# Shaping a minibinder for cytidylate kinase

The target is cytidylate kinase from Methanosarcina acetivorans.

Target sequence: MQITVSGLPGSGTTTLSRLLSDYYELELISSGEIFRRMAKERGMSLADFGAMAEKDPSIDLDIDKNQKSIIHTQDDLVLESRLAGHMAKGVPNVLKIWIKAPLLTRVKRIQRREKTISFDEELAKTVEREKSEALRYKNYYGIDITDLSIYDIVIDSEKWNQYQTLDILRVAIDALVGPE

Starting binder sequence: QLPNLWDDDASDPATLRRAFAEELRRFAAGAEDPSGAGYASSLRHLRRLVRFAEKYGFFDDENEALRERAERVLR

A model of the two together, with the target as the first chain:
């Protein structure tokens, strides 16, 4: 079973990916997990690898290539990343999920998780991060991150809580897998 | 209490526990009759739901009998 979970920062992708991984006993693979694997393969601490990645743009490209390789070669996983749905192109029977929420809702969630003192500071950081990422995806891959046409399911995480969303997805997955 | 990292106004804990109990009863009932059309599906979901509920703390004193019913079916 292969599932991709994508969304803008603060949309709920980490929460949903964890729930799906735990419920279906799937390996959860995120951009952070790929980053940790790459550091380990190079015999580097996360801090040293992080500093190297800030100076070398090819590290981000390697993370993206690793994601594509994982979804094309491994089964029984949840791949959680902004580009996971796009990286799954040409893989049969992958369920591609996008989670959406309004900007202000996402910023509130990020502020609470990061414990940011100023909402306005978190809003400014989030807008700049999203703008920078969108430009990168367009320039490197020709991907418009706002075009959701590739996703099989789009869920509004402001409307549905994480457990209601899991209930909805159980019905969808049962329909794909069949009686067995 | 059950974590809700999704939305501040998302879920009342009592509502979540009630929804969980309803799901557990449904899958336990479907898994108690091996000749039933939904037996295999109910058994798979019941096993997953019990493990999920243990991990996320959905079991409490109010649903202990339901937990025991589910565990009997899974043996």

All structures and binding changes here are computed predictions rather than measurements.

## The binder's second helix

Design 1 makes the swap H45A. Carrying it, the binder is predicted to bind more weakly than the reference, meaning the best design so far, here the starting sequence. Binder His45, in helix 2, hydrogen-bonds to target Tyr23 and Asp174 and also lies against Arg170. Alanine has no side-chain group for such bonds, which may matter in this sequence, but the variant cannot be placed reliably on the target. His45 stays.

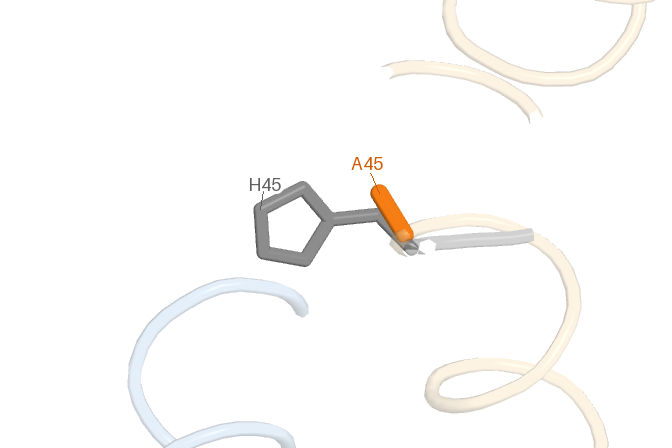
H45A with the old binder laid onto the new pose, the old side chain gray and the new one orange; target residues, blue in close-ups, are too distant to be drawn here. Only one of the repeated predictions is pictured each time, with dashes for its possible hydrogen bonds; a bond that most other predictions lack is treated as absent in the text.

Design 2 combines R48G+F52L in helix 2. For this variant, the predicted affinity improves. Binder Arg48 rests against target Tyr23 and Tyr24, whereas glycine only grazes Tyr23. Binder Phe52 reaches target Leu19, Tyr23, Tyr163 and Leu166, and leucine keeps just Tyr23. Meanwhile, binder Arg44 leaves the target's C-terminal residues to meet Tyr24 and form a salt bridge with Asp174. Smaller side chains may let the helix settle differently, although neither swap can be credited alone. This design becomes the reference.

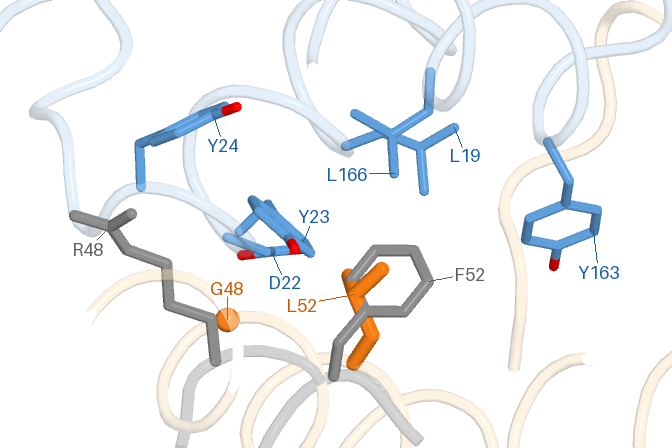
R48G+F52L, with target Leu19, Asp22, Tyr23, Tyr24, Tyr163 and Leu166.

Design 3 introduces P3Y+H45Q, and binding is expected to fall far below that of the reference. Binder Pro3, in the N-terminal loop, has no lasting contact with the target, while His45 bonds to target Tyr23 and Asp174. Glutamine can form hydrogen bonds too, but is more flexible than the histidine ring. With no dependable model of the complex, the loss cannot be traced to either swap. Both are dropped.

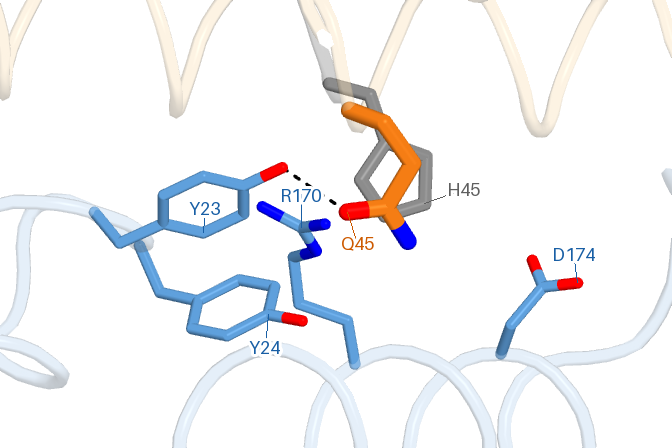
H45Q, with target Tyr23, Tyr24, Arg170 and Asp174.

## The first helix and the N-terminal loop

Design 4 carries E23V in helix 1, and its modelled interaction is much weaker than that of the reference. Binder Glu23 has mixed surroundings: it forms a salt bridge with target Arg170 but sits near the negative charge of Asp167. Valine removes both the attraction and the repulsion. The variant's placement is uncertain, so contacts do not explain the size of the decline. The swap is discarded.

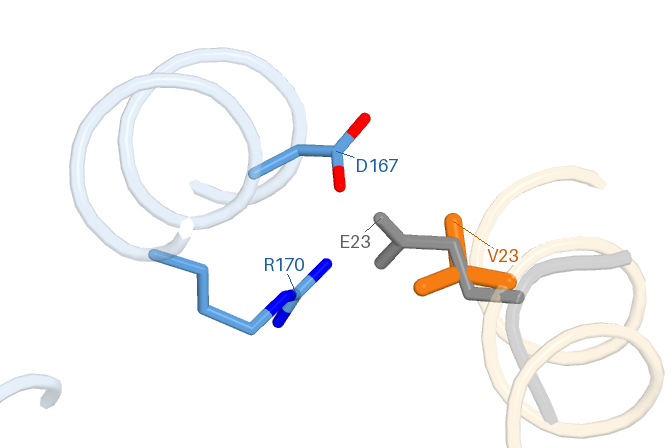
E23V, with target Asp167 and Arg170 and the old binder laid onto the new pose.

Design 5 places D9Y in the N-terminal loop, and the computed affinity rises. Binder Asp9 has no steady partner, whereas tyrosine lies against target Asn161. A broad ring can cover an amide side chain that a short carboxylate leaves exposed, so the added packing is a plausible source of the gain. Tyr9 enters the reference.

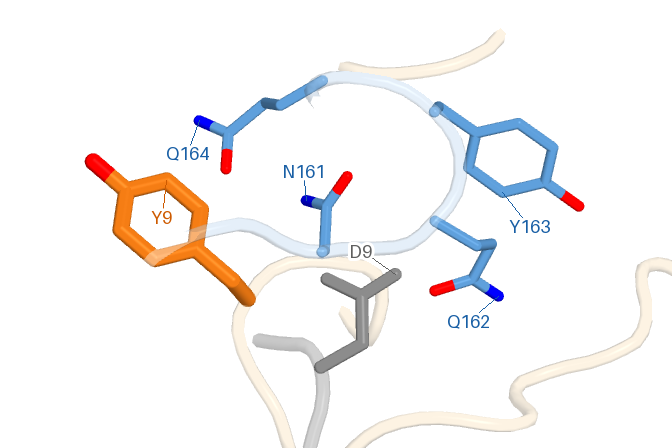
D9Y, with target Asn161, Gln162, Tyr163 and Gln164.

Design 6 pairs E23L+G48R. With these swaps, binding is expected to increase slightly. Binder Leu23 gives up the salt bridge to target Arg170, but packs against Tyr163 and Asp167 without bringing a like charge to the aspartate. In helix 2, the restored binder Arg48 again covers target Tyr23 and Tyr24, and in the loop the backbone of binder Leu5 gains a hydrogen bond to target Thr15. Either swap could supply the small benefit, and both are carried forward.

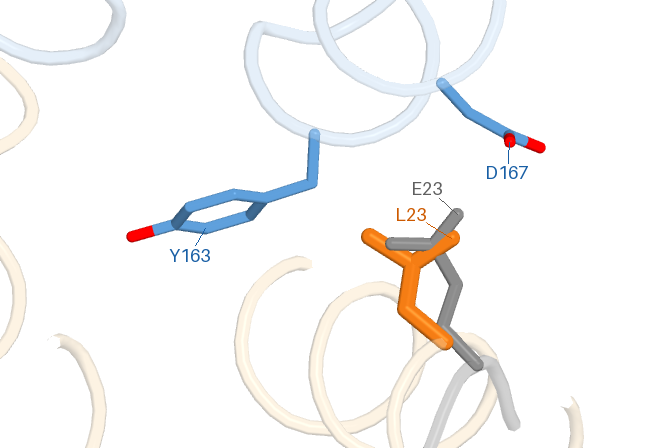
E23L, with target Tyr163 and Asp167 and the old binder laid onto the new pose.

Design 7 carries Y9E+H45A and is predicted to bind far more weakly than the reference. It removes both the ring of binder Tyr9, which now rests on target Ser157 and Asn161, and that of binder His45, which bonds to target Tyr23 and Asp174. Disturbing separate patches at once may be too much for this sequence, but no trustworthy arrangement emerges to confirm that. The reference is unchanged.

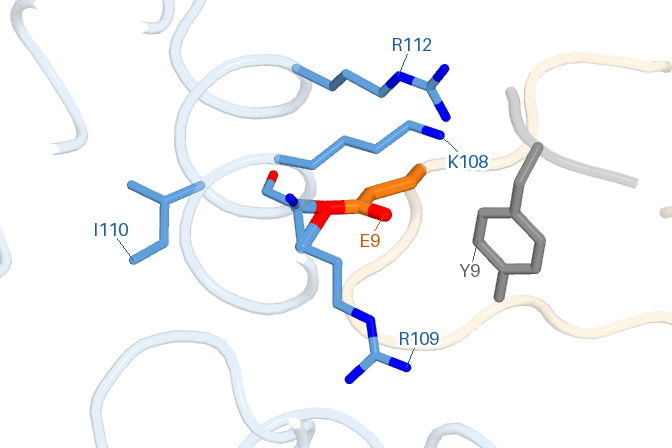
Y9E, with target Lys108, Arg109, Ile110 and Arg112 and the old binder laid onto the new pose.

Design 8 combines Y9E+L16H+F27I, and the predicted affinity improves. Binder Glu9 loses the tyrosine's packing and only brushes target Arg112. In helix 1, binder Leu16 lies against target Asn161, Gln162 and Tyr163, while its replacement, histidine, hydrogen-bonds to Tyr163. Binder Phe27 leans on target Arg170, but isoleucine makes only light contact there and at Asp167. Elsewhere, binder Trp6 gains packing against target Leu16 and Arg109. The new hydrogen bond and a better-seated tryptophan may outweigh the losses, though the swaps are not separated. All pass into the reference.

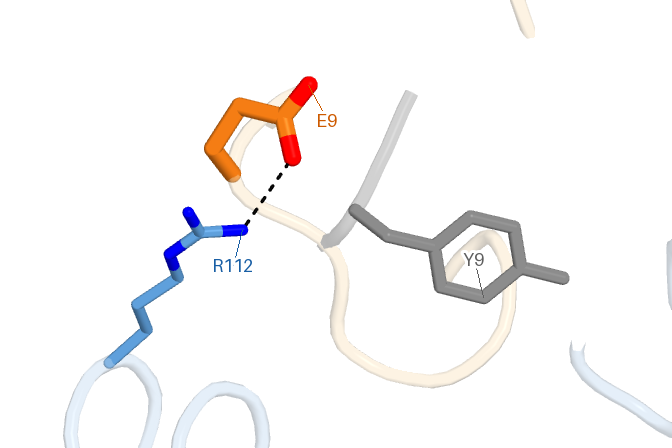
Y9E, with target Arg112 and the old binder laid onto the new pose.

Design 9 makes L23V, and binding is expected to stay about level with the reference. Like leucine, binder Val23 packs against target Tyr163 and Asp167, so the shorter aliphatic side chain appears sufficient. The same valine fares very poorly in design 4, which suggests that its effect depends on the rest of the binder. Leu23 is retained.

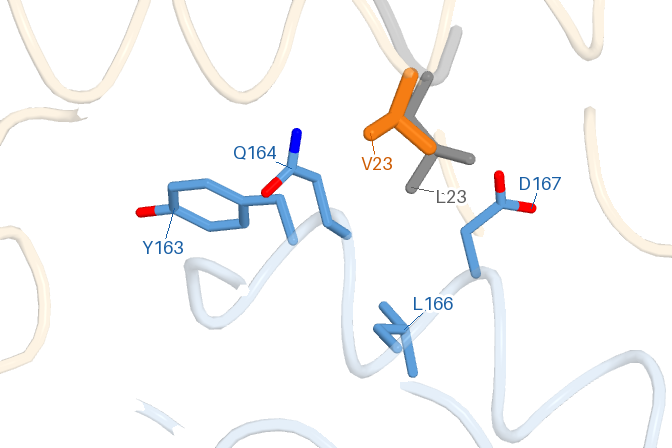
L23V, with target Tyr163, Gln164, Leu166 and Asp167.

Design 10 carries H16W, and its modelled interaction is weaker than that of the reference. Binder Trp16 spreads across target Asn161, Gln162 and Tyr163 but lacks the histidine's hydrogen bond to Tyr163. Binder Leu5 and Ala19 also lose their packing against that tyrosine. The bulky indole may displace its neighbours, a cost that new bonds from the binder's loop to target Gln162 apparently do not repay. His16 stays.

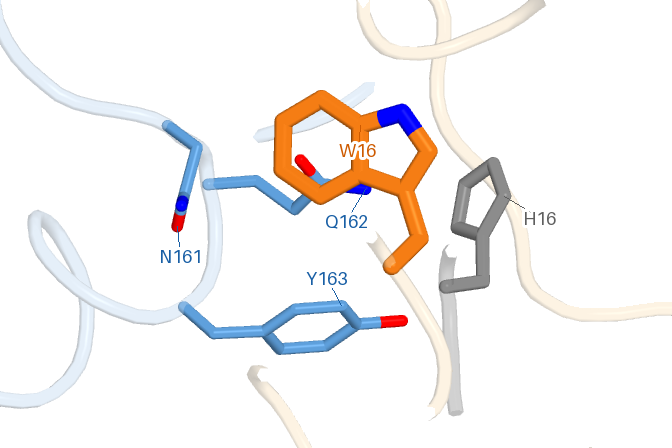
H16W, with target Asn161, Gln162 and Tyr163.

## The second helix and the loops

Design 11 combines L5Q+E9M+H45V, and the computed affinity declines. Binder Leu5 packs against target Asn161 and Tyr163, whereas the polar glutamine merely skims Thr15. Binder Met9 trades a faint contact with target Arg112 for packing on Asn161. Binder Val45 still meets target Arg170 but cannot bond to Tyr23 or Asp174, and binder Ser41 also loses its bond to Asp174. In addition, binder Trp6 gains target Ile99 but loses Arg109 and Thr165. The changes are too widespread to blame on one swap, and none is kept.

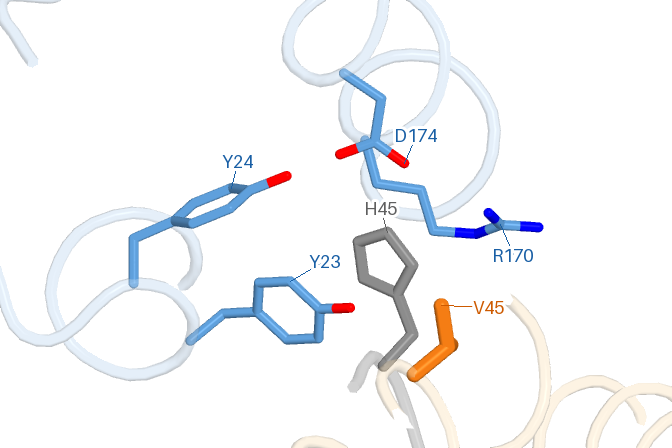
H45V, with target Tyr23, Tyr24, Arg170 and Asp174.

Design 12 introduces L49S+F58Y, and binding is expected to remain roughly unchanged. In helix 2, shrinking binder Leu49 to serine removes most of its contact with target Tyr23. In the following loop, binder Tyr58 preserves the phenylalanine's packing on target Tyr163 and adds a hydrogen bond to it. A loss and a gain may cancel, or both may be minor. The reference keeps Leu49 and Phe58.

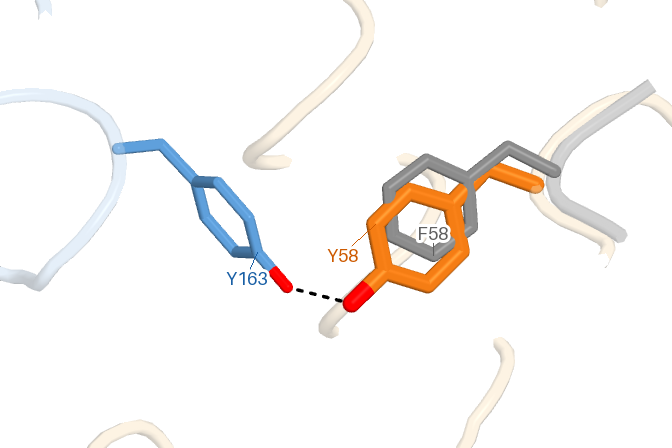
F58Y, with target Tyr163.

Design 13 applies H45A to the current reference. Carrying it, the binder is predicted to bind slightly more strongly. Binder Ala45 gives up the histidine's bonds to target Tyr23 and Asp174 but still touches Arg170. Around it, binder Ser41 gains a hydrogen bond to target Arg170, binder Arg44 packs on target Pro179, and binder Arg48 bonds to the backbone of target Tyr23. These neighbours seem to compensate for the missing ring. Since the same swap is unfavorable in design 1, that compensation probably depends on the swaps accumulated since. Ala45 joins the reference.

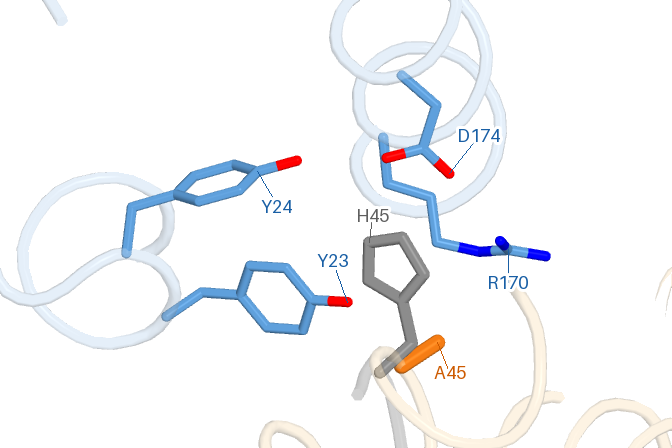
H45A, with target Tyr23, Tyr24, Arg170 and Asp174.

Design 14 pairs A10P+R48G, and the predicted affinity drops. Binder position 10 has no steady contact as either alanine or proline, though proline restricts the loop's backbone. Binder Gly48 scarcely reaches target Tyr23, losing the arginine's backbone bond there and its packing on Tyr23 and Tyr24. Binder Asp7 gains a salt bridge to target Arg112, but binder His16 loses its bond to target Tyr163. Either swap may contribute, and both are set aside.

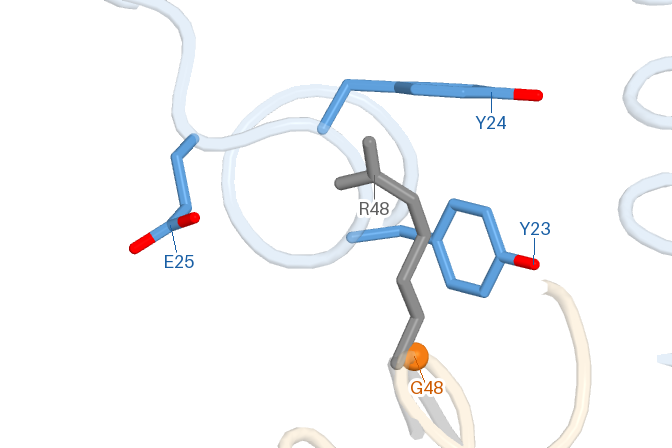
R48G, with target Tyr23, Tyr24 and Glu25.

Design 15 combines R48G+F58L+D61E, and binding is expected to decrease relative to the reference. Glycine again strips away the hold of binder Arg48 on target Tyr23 and Tyr24. In the loop after helix 2, binder Leu58 hardly reaches target Tyr163, where phenylalanine packs, and position 61 has no regular partner with either acid. Reduced coverage of the target's tyrosines is a likely cause, though R48G is never tested alone and is part of a gain in design 2. The reference stands.

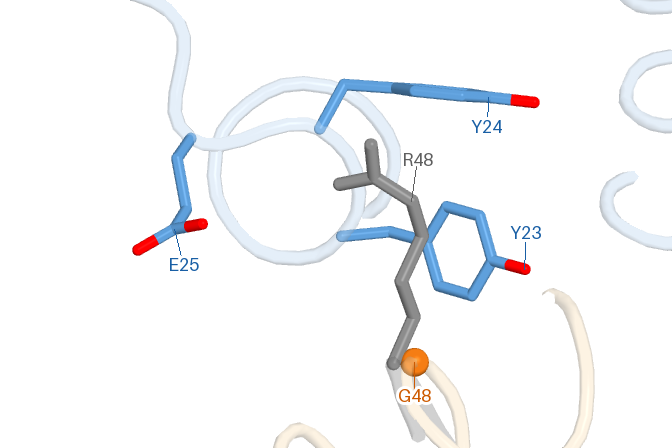
R48G, shown beside target Tyr23, Tyr24 and Glu25.

Design 16 carries S41R+A45R+L52F, all in helix 2, and its modelled interaction is far weaker than that of the reference. Before the swaps, binder Ser41 bonds to target Arg170 and Asp174, binder Ala45 touches Arg170, and binder Leu52 lies on target Asp22 and Tyr23. The new arginines would bring bulk and positive charge beside target Arg170. Crowding and repulsion are therefore plausible, but the complex is too uncertain to show either. The swaps are dropped.

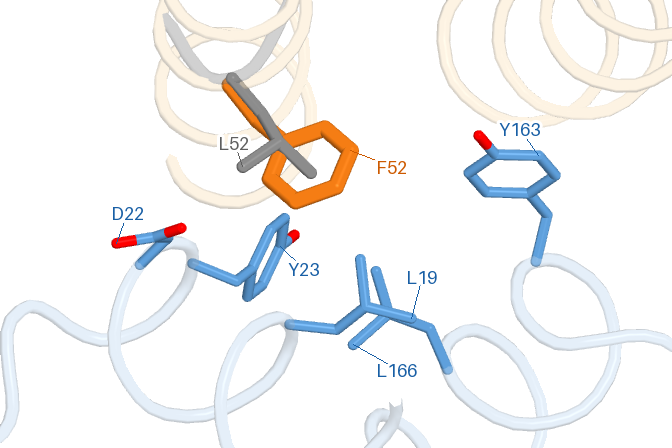
L52F, with target Leu19, Asp22, Tyr23, Tyr163 and Leu166.

## The whole interface

The best overall is design 13, which differs from the start by D9E+L16H+E23L+F27I+H45A+F52L. Its interface is modelled with confidence, and its predicted binding is far stronger than that of the starting binder.

Final binder sequence: QLPNLWDDEASDPATHRRAFAELLRRIAAGAEDPSGAGYASSLRALRRLVRLAEKYGFFDDENEALRERAERVLR

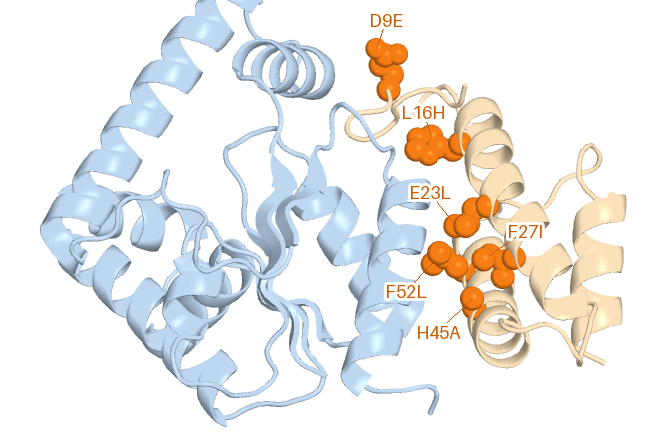
The final complex, with the target pale blue, the binder pale orange and the side chains that differ from the start as orange spheres.

The predictions favor a binder that covers the target's tyrosines and places polar bonds around them. Target Tyr163 takes a hydrogen bond from binder His16 and nonpolar packing from binder Ala19, Phe20, Leu23 and Phe58, with valine also serving at position 23 in a suitable background. Target Tyr23 is covered by binder Arg48, Leu49 and Leu52, the long arginine also reaching target Tyr24.

Beside target Arg170 and Asp174, the favored arrangement has small side chains at binder positions 41 and 45 and a salt bridge from binder Arg44. Binder Trp6 lodges among target Thr15, Leu16, Arg109 and Ser157, while binder Arg51 and Lys55 pair with target Glu25 and Asp22. Trp6 and these basic residues are never swapped, so their importance is inferred from contacts alone.

The predictions disfavor tryptophan at binder position 16, along with combinations that put arginines next to target Arg170 or trim binder Arg48 and Phe58 together. They also caution against judging a residue out of context: alanine at binder position 45 lowers predicted binding in the starting sequence, yet slightly raises it once other positions have changed.